# A nanobody against a Chloroflexota N-acetyltransferase

The target was an N-acetyltransferase family protein from a Chloroflexota bacterium.

Target sequence: MPAKLTSRLAEVSDAPVIAIIYNEGIEDRVATFETELRTAEAIAEQLQARAATHPATVVERDGRVVGFAWTGEYRPRRAYAGVGEVSVYVARVARGQGVGRLALAVLIDAAEARGFWKLVSRIFPENVASRRLCAGLGFREVGVYRRHGRLDGTWKDCVIVERLLGSAADD

Starting nanobody, numbered sequentially along the chain: QVQLVESGGGLVQPRGSLRLSCAASGFTVSDFTMSWYRQAPGKEREMVSTIFQVSGLTNYSDSVKGRFTISRDNAKNTVYLHMNSLKPEDTAVYYCNAKRGSRDPWGQGTQVTVSS

A model of the two together, with the target as the first chain:
């Protein structure tokens, strides 16, 4: 029997499980430049600070959170207020089961409802799973920032993806 | 040019079933979050069900949860409301709504009457 996936907006009480999932992504070195593990308290503070403006979503499997997606500030300029930077993380034990797709799809719907007109993300080129996920949800690969940063002493390129929302997607 | 046309309303006995259709023209239903609303005499228009554009997830008011099902047929550019176990309190004009950014077209409505 396939496990039933559900999704909802993240709550501050999700911070401990979100921290665990995020830290798996940090340790795996395929999704983020972050190298320091985040505490549940730091995640809770971030969720509280963003709750009114920048949505986050969780995916539950059998009543347990196994993945999330969230929106961050793109740049602190009024001209970019409707542009959000998105990230998706899935617990190791739940990968390959549609969790990330549901988390991001619900996040896109939530972001549009809040008046965002564009979502962007930066993806390591070798993270084929995330590139396919974004493409399947209507993100366009804009280009590649070469040697955009370093991770563990190694240069990393970033594929840049974007998705227009709401009236910005008209025409 | 943009148009939503509801159909399938009528008179039905309690515990009966109906299927409402909302046919769209001038736009593609999968580009919008689609909803059904209803308005009973003397009451304000209320949300009945929503199907979200990207996730395809569905939401229902508490009063219809478990009895009504919203669905979307992209090939026919149509949204349905399958109504089961109908009650007299479901009597209302049912409206289809599409929403994307500032675009918020509404249909003309279809009457559903559940007699006792």
């Amino acid at each position: 029997m396939p496990a039933k996936l559900t999704s909802r907006l993240a709550e501050v009480s999700d911070a401990p499980v979100i921290a665990i999932i995020y830290n798996e992504g940090i340790e795996d070195r395929v999704a983020t430049f972050e190298t320091e593990l985040r505490t549940a308290e730091a995640i809770a503070e971030q969720l509280q600070a963003r709750a009114a403006t920048h949505p986050a979503t969780v995916v539950e499997r059998d009543g347990r959170v196994v993945g999330f997606a969230w929106t961050g500030e793109y740049r602190p300029r009024r001209a970019y207020a409707g542009v959000g930077e998105v990230s998706v993380y899935v617990a190791r034990v739940a990968r390959g089961q549609g969790v990330g797709r549901l988390a991001l799809a619900v996040l896109i719907d939530a972001a549009e409802a809040r008046g965002f007109w564009k979502l962007v993300s930066r993806i390591f080129p070798e993270n084929v799973a995330s590139r396919r996920l974004c493409a399947g949800l209507g993100f366009r690969e804009v280009g590649v920032y070469r040697r955009h940063g370093r991770l563990d002493g190694t240069w990393k390129d970033c594929v840049i993806v974007e998705r227009l929302l709401g009236s910005a997607a008209d025409d | 040019q943009v148009q939503l046309v509801e159909s399938g309303g009528g008179l039905v006995q309690p515990r009966g079933s109906l299927r409402l259709s909302c046919a769209a023209s001038g736009f593609t239903v999968s580009d919008f979050t689609m909803s059904w609303y209803r308005q009973a005499p003397g009451k304000e228009r209320e949300m009945v069900s929503t199907i979200f554009q990207v996730s395809g997830l569905t939401n229902y008011s508490d009063s219809v949860k478990g009895r009504f099902t919203i669905s979307r047929d992209n090939a026919k550019n149509t949204v349905y409301l399958h109504m089961n176990s109908l009650k007299p309190e479901d009597t209302a004009v049912y409206y289809c709504n599409a929403k994307r950014g500032s675009r918020d077209p509404w249909g003309q409505g279809t009457q559903v009457t559940v007699s006792s």

All structures here were computed, and the effect of each change was inferred from those predictions rather than measured.

## CDR2 and the arginine at position 100

The first variant changed F to H at position 52 and Q to N at position 53, both in the binder's CDR2. F52 had grazed the target's D109, and Q53 had lightly touched D109, E112 and R163. Predicted affinity fell sharply, and no reliable pose emerged. Losing the greasy phenyl ring may have mattered, but the two changes could not be separated.

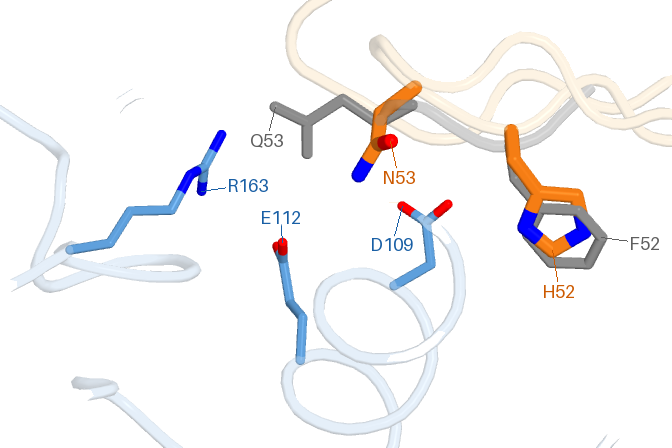
F to H at 52 and Q to N at 53, overlaid on the earlier pose near target D109, E112 and R163, with old side chains gray, new ones orange and target residues blue. Dashes in these pictures mark polar contacts in a single prediction; a bond that most other predictions lack is treated as absent in the text.

Next came F to Y at position 52 with R to Y at position 100, in CDR3. While F52 only grazed the target, R100 lay against its G166, hydrogen bonded to that backbone and formed a salt bridge with D170. Computed binding went far down, again without a dependable pose. Tyrosine cannot replace arginine's charge, though either change could have been responsible.

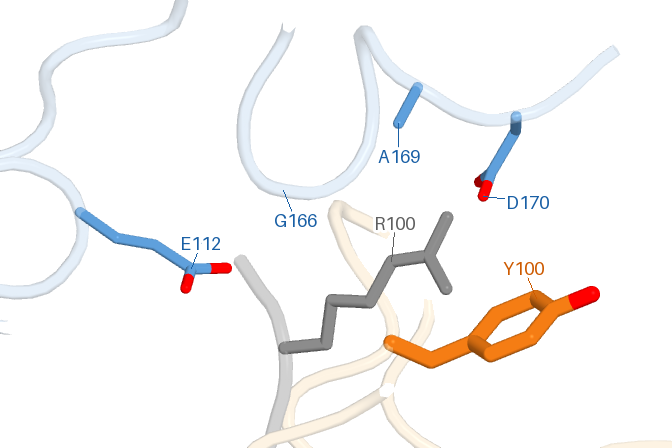
R to Y at 100, with target E112, G166, A169 and D170.

Another variant changed only Q to S at position 53, where glutamine had brushed the target's D109, E112 and R163. Predicted affinity held about level, and the starting design remained the incumbent. Serine just reached D109, suggesting that the longer side chain had added little.

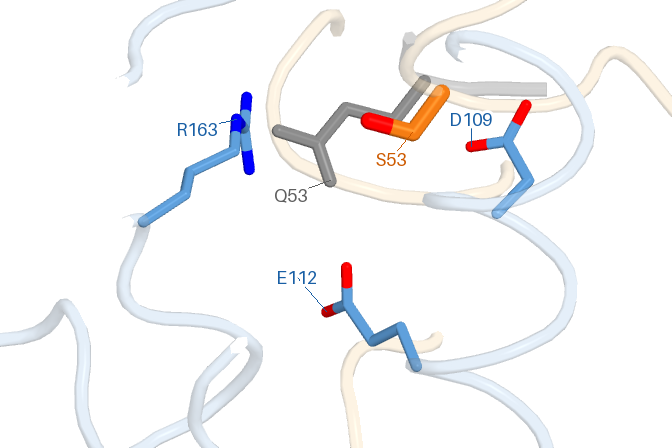
Q to S at 53, beside target D109, E112 and R163.

R to H at position 100 replaced the arginine that held the target's G166 and D170. This variant was expected to be a weaker binder. Histidine scarcely reached D170, and the binder's R103 lost its own salt bridge to that residue. A shorter, mostly neutral side chain probably suited the target's acidic tail less well.

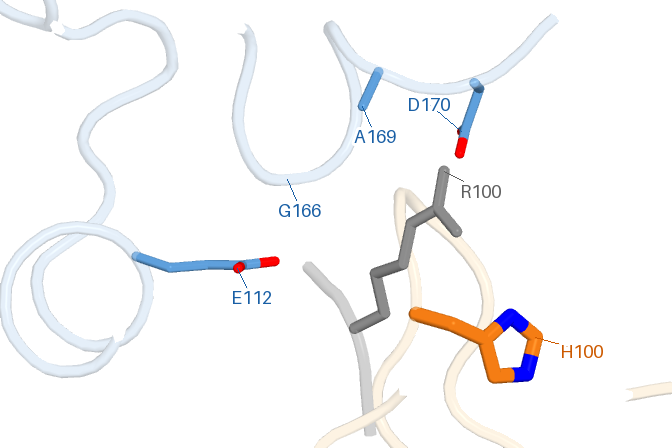
R to H at 100, near target E112, G166, A169 and D170.

## Position 55 and the CDR3 backbone

One variant paired T to A at position 28, in CDR1, with S to I at position 55, in CDR2. T28 had no lasting contact. S55 rested on A105 and V106 of a target helix and hydrogen bonded to D109 through both backbone and side chain. Predicted affinity increased greatly, and this became the incumbent.

In the shifted pose, I55 packed against V106 and D109 and kept the backbone bond. The binder's F52 settled onto the target's E112 and A113, and its T33 hydrogen bonded to E112, although R100 and R103 lost their salt bridges to D170. Isoleucine plausibly suited the nonpolar patch at V106. A28 still made no steady contact, but neither change was tested alone.

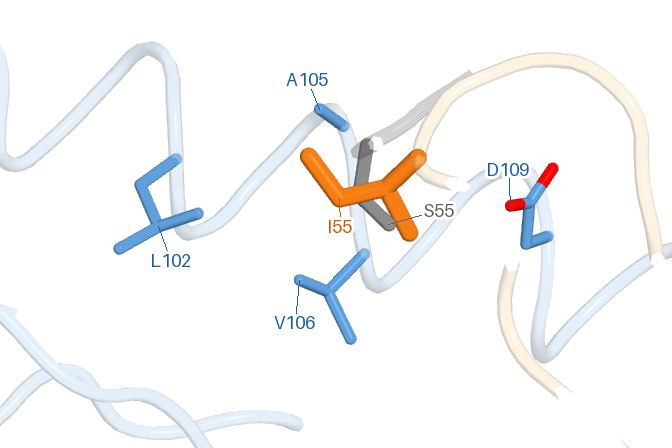
S to I at 55, with target L102, A105, V106 and D109.

On this new background came G to F at position 101 and S to M at position 102. The binder's G101 had made a backbone-to-backbone hydrogen bond with the target's G166, and S102 had skimmed S167. Computed binding dropped steeply. Neither new residue held a steady contact, though the binder's Q53 gained a backbone bond to D109. Bulky nonpolar side chains may have kept the loop away from the polar tail.

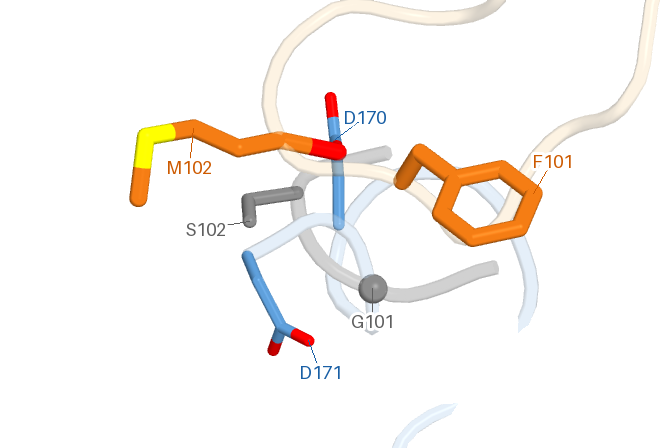
G to F at 101 and S to M at 102, with the old binder overlaid on the new pose near target D170 and D171.

## CDR2 along the helix

F to G at position 52 removed the ring that now lay across the target's D109, E112 and A113. The variant was expected to be a much weaker binder, and it had no trustworthy pose. Glycine likely left that surface uncovered and may also have loosened the loop.

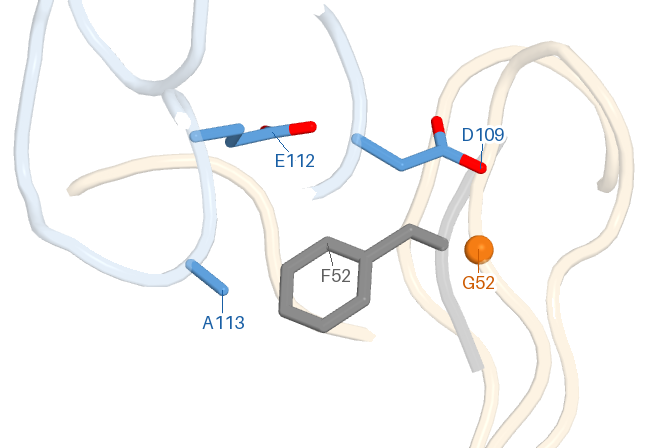
F to G at 52, over target D109, E112 and A113.

The next variant combined V to I at position 54 with I to S at position 55. V54 had packed on the target's A105, I108 and D109, and I55 on V106 and D109, each with a backbone bond to D109. Predicted affinity decreased greatly.

I54 kept valine's contacts, and S55 regained its original ones. As the pose moved, the binder's L57 reached V106 and its G101 bonded to E112, but T33 lost E112 and F52 lost both E112 and A113. Those contacts had arrived with I55, hinting that it supported them, although the change at 54 clouded the comparison.

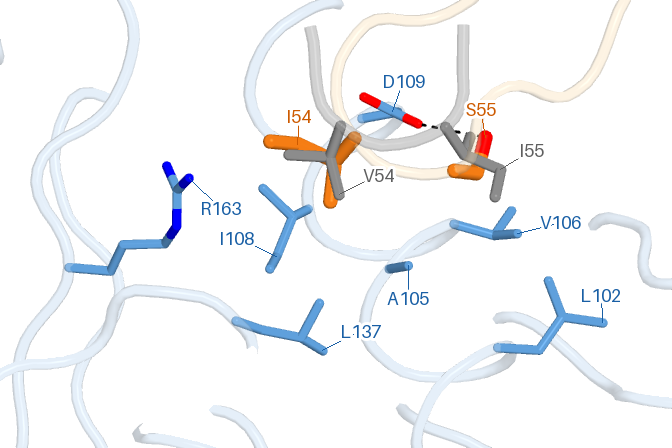
V to I at 54 and I to S at 55, with target residues including A105, V106, I108 and D109.

V to I at position 54 was also tried with L to I at position 57. V54 sat against the target's A105, I108 and D109, while L57 covered D109 and A110 and made a backbone bond to D109. Computed binding went down heavily, leaving no credible pose. An extra carbon at 54 or an earlier branch at 57 could have spoiled a close fit.

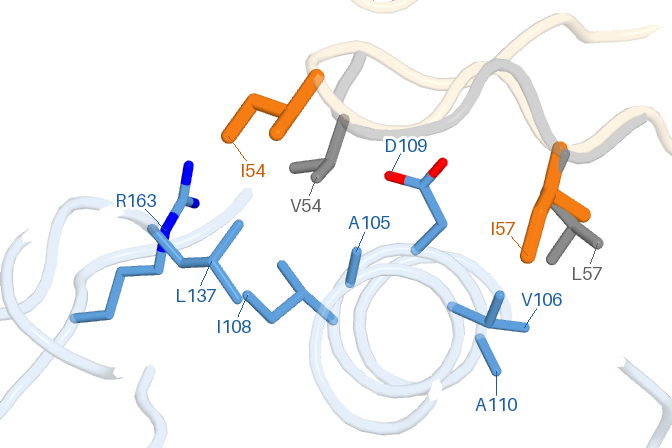
V to I at 54 and L to I at 57, overlaid on the earlier pose near target A105, I108, D109 and A110.

F to G at position 52 then appeared alongside Q to R at position 53. The ring had covered the target's D109, E112 and A113, and the glutamine had brushed D109 and E112. Predicted affinity was far lower, with no convincing pose. Glycine alone had produced a similar result, so arginine evidently offered no rescue despite the nearby acids.

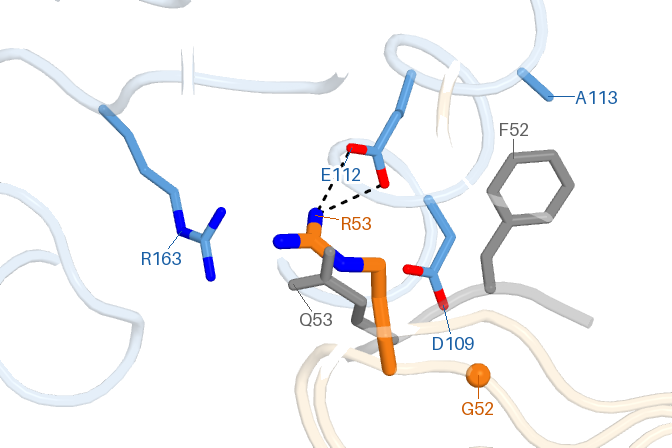
F to G at 52 and Q to R at 53, with target D109, E112, A113 and R163.

## CDR3 at the tail and CDR2's side chains

R to E at position 103 reversed the charge of a binder residue that leaned on the target's D171. Computed binding went down. Glutamate made only glancing contact with D171, consistent with repulsion between like charges.

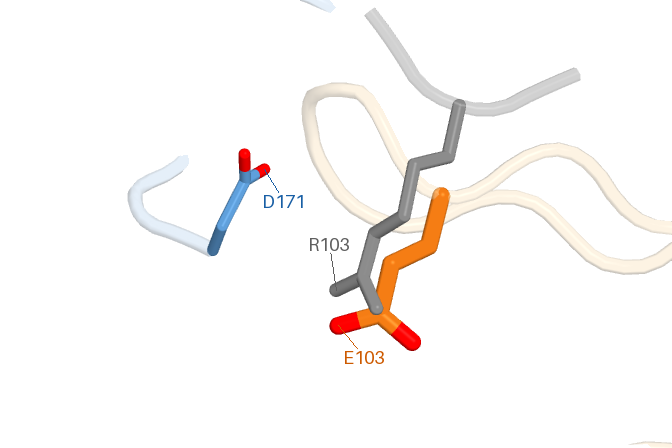
R to E at 103, beside target D171.

With F to N at position 52, a small amide replaced the ring on the target's D109, E112 and A113. A much weaker binder was predicted, and its placement was uncertain. As with glycine, the likely cause was the loss of broad nonpolar packing.

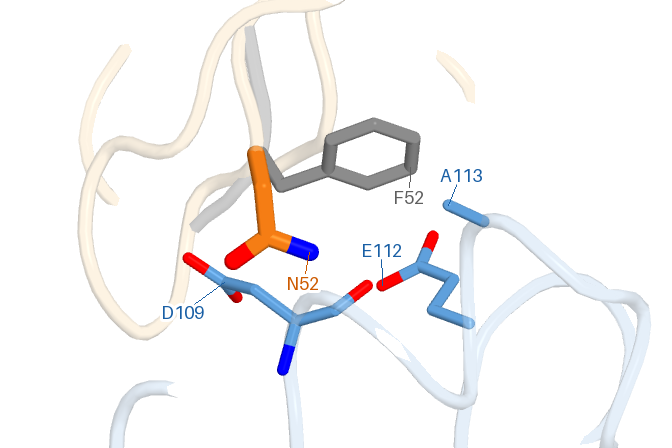
F to N at 52, overlaid on the earlier pose near target D109, E112 and A113.

G to V at position 101 altered the residue whose backbone paired with the target's G166. Predicted affinity decreased. Valine lost that bond and only grazed D170, while the binder's T33 gained some packing on E112. The phenylalanine variant had lost the same bond, suggesting that it depended on glycine's small size or flexibility.

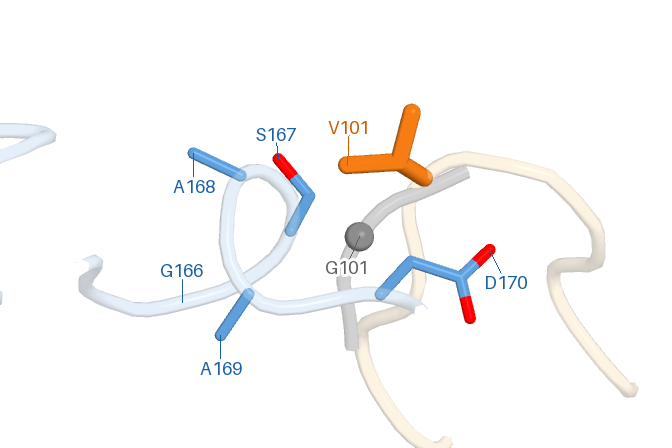
G to V at 101, along target G166 through D170.

L to F at position 57 enlarged the residue that packed on the target's D109 and A110 and bonded to D109 through its backbone. Computed binding fell a long way, and no reliable pose remained. Together with the isoleucine variant, this suggested that the site needed leucine's shape as well as a nonpolar surface.

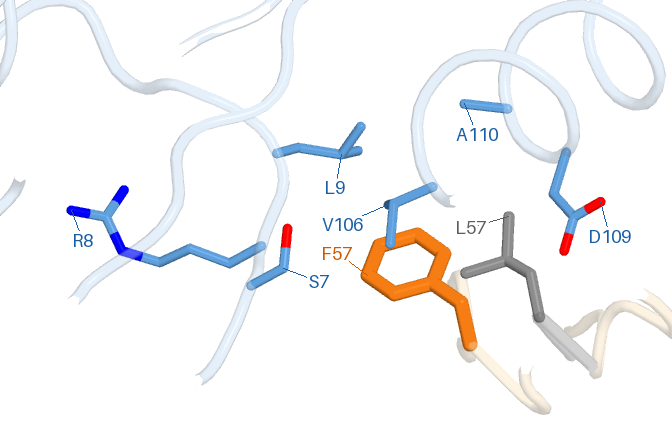
L to F at 57, near target S7, R8, L9, V106, D109 and A110.

R to Y at position 100 was then tried alone. In the incumbent, the arginine only skimmed the target's G166, A169, D170 and D171. The variant was expected to be a far weaker binder. Tyrosine found no lasting contact, the pose shifted, and the binder's G101 lost its bond to G166. Even without a salt bridge, arginine's charge may have helped keep CDR3 near the tail.

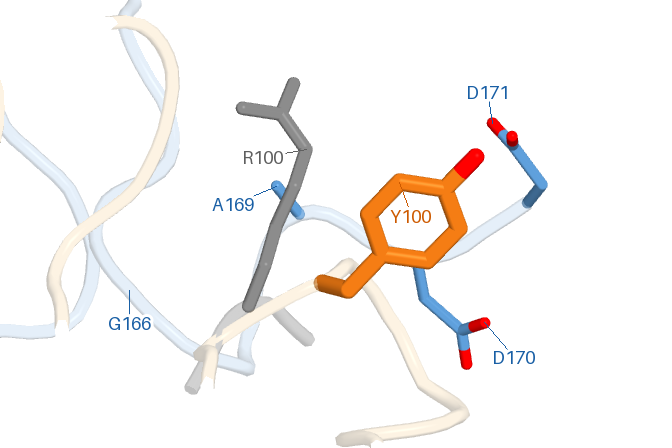
R to Y at 100, with target G166, A169, D170 and D171.

Q to S at position 53 was revisited, with the glutamine now brushing the target's D109 and E112. Predicted affinity increased, making this variant the incumbent. Serine only grazed D109, so its contacts did not explain the gain. A change that had been neutral in the starting design helped in the shifted pose.

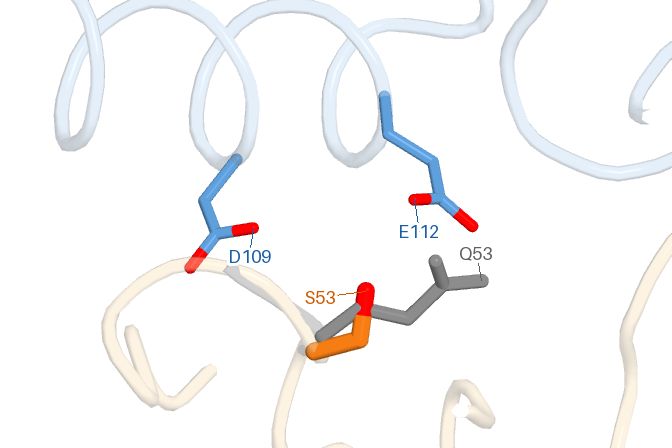
Q to S at 53, beside target D109 and E112.

## What the helix and tail want

That variant was the best overall, carrying T to A at position 28, Q to S at position 53 and S to I at position 55. It had a confidently predicted interface and was expected to be a much stronger binder than the start.

Final sequence: QVQLVESGGGLVQPRGSLRLSCAASGFAVSDFTMSWYRQAPGKEREMVSTIFSVIGLTNYSDSVKGRFTISRDNAKNTVYLHMNSLKPEDTAVYYCNAKRGSRDPWGQGTQVTVSS

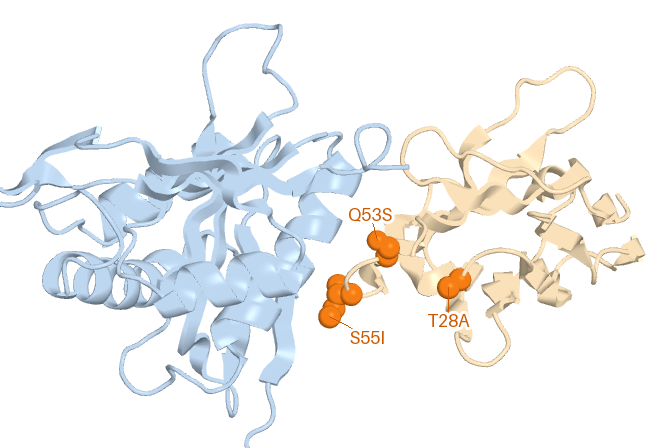
The final complex, with the target pale blue, the binder pale orange and the side chains that differ from the start as orange spheres.

The predictions favored a CDR2 fitted closely to the target's helix, with the backbone of binder positions 54 to 57 hydrogen bonding to D109. Nonpolar side chains surrounded that anchor: F52 over E112 and A113, V54 on A105 and I108, I55 on A105 and V106, and L57 on A110. The binder's T33 added a hydrogen bond to E112, and a small serine was preferred at 53.

At the target's acidic tail, the predictions favored arginine at binder positions 100 and 103, and glycine at 101 for the backbone bond to G166. In the final model, R100 hydrogen bonded to the backbone of D170, and the binder's S102 to D171.

The changes they disfavored were small or polar residues at 52, phenylalanine at 57, added bulk at 101, histidine or tyrosine at 100, and negative charge at 103. Isoleucine at 54 or 57 also looked risky, though it was only tested alongside another change.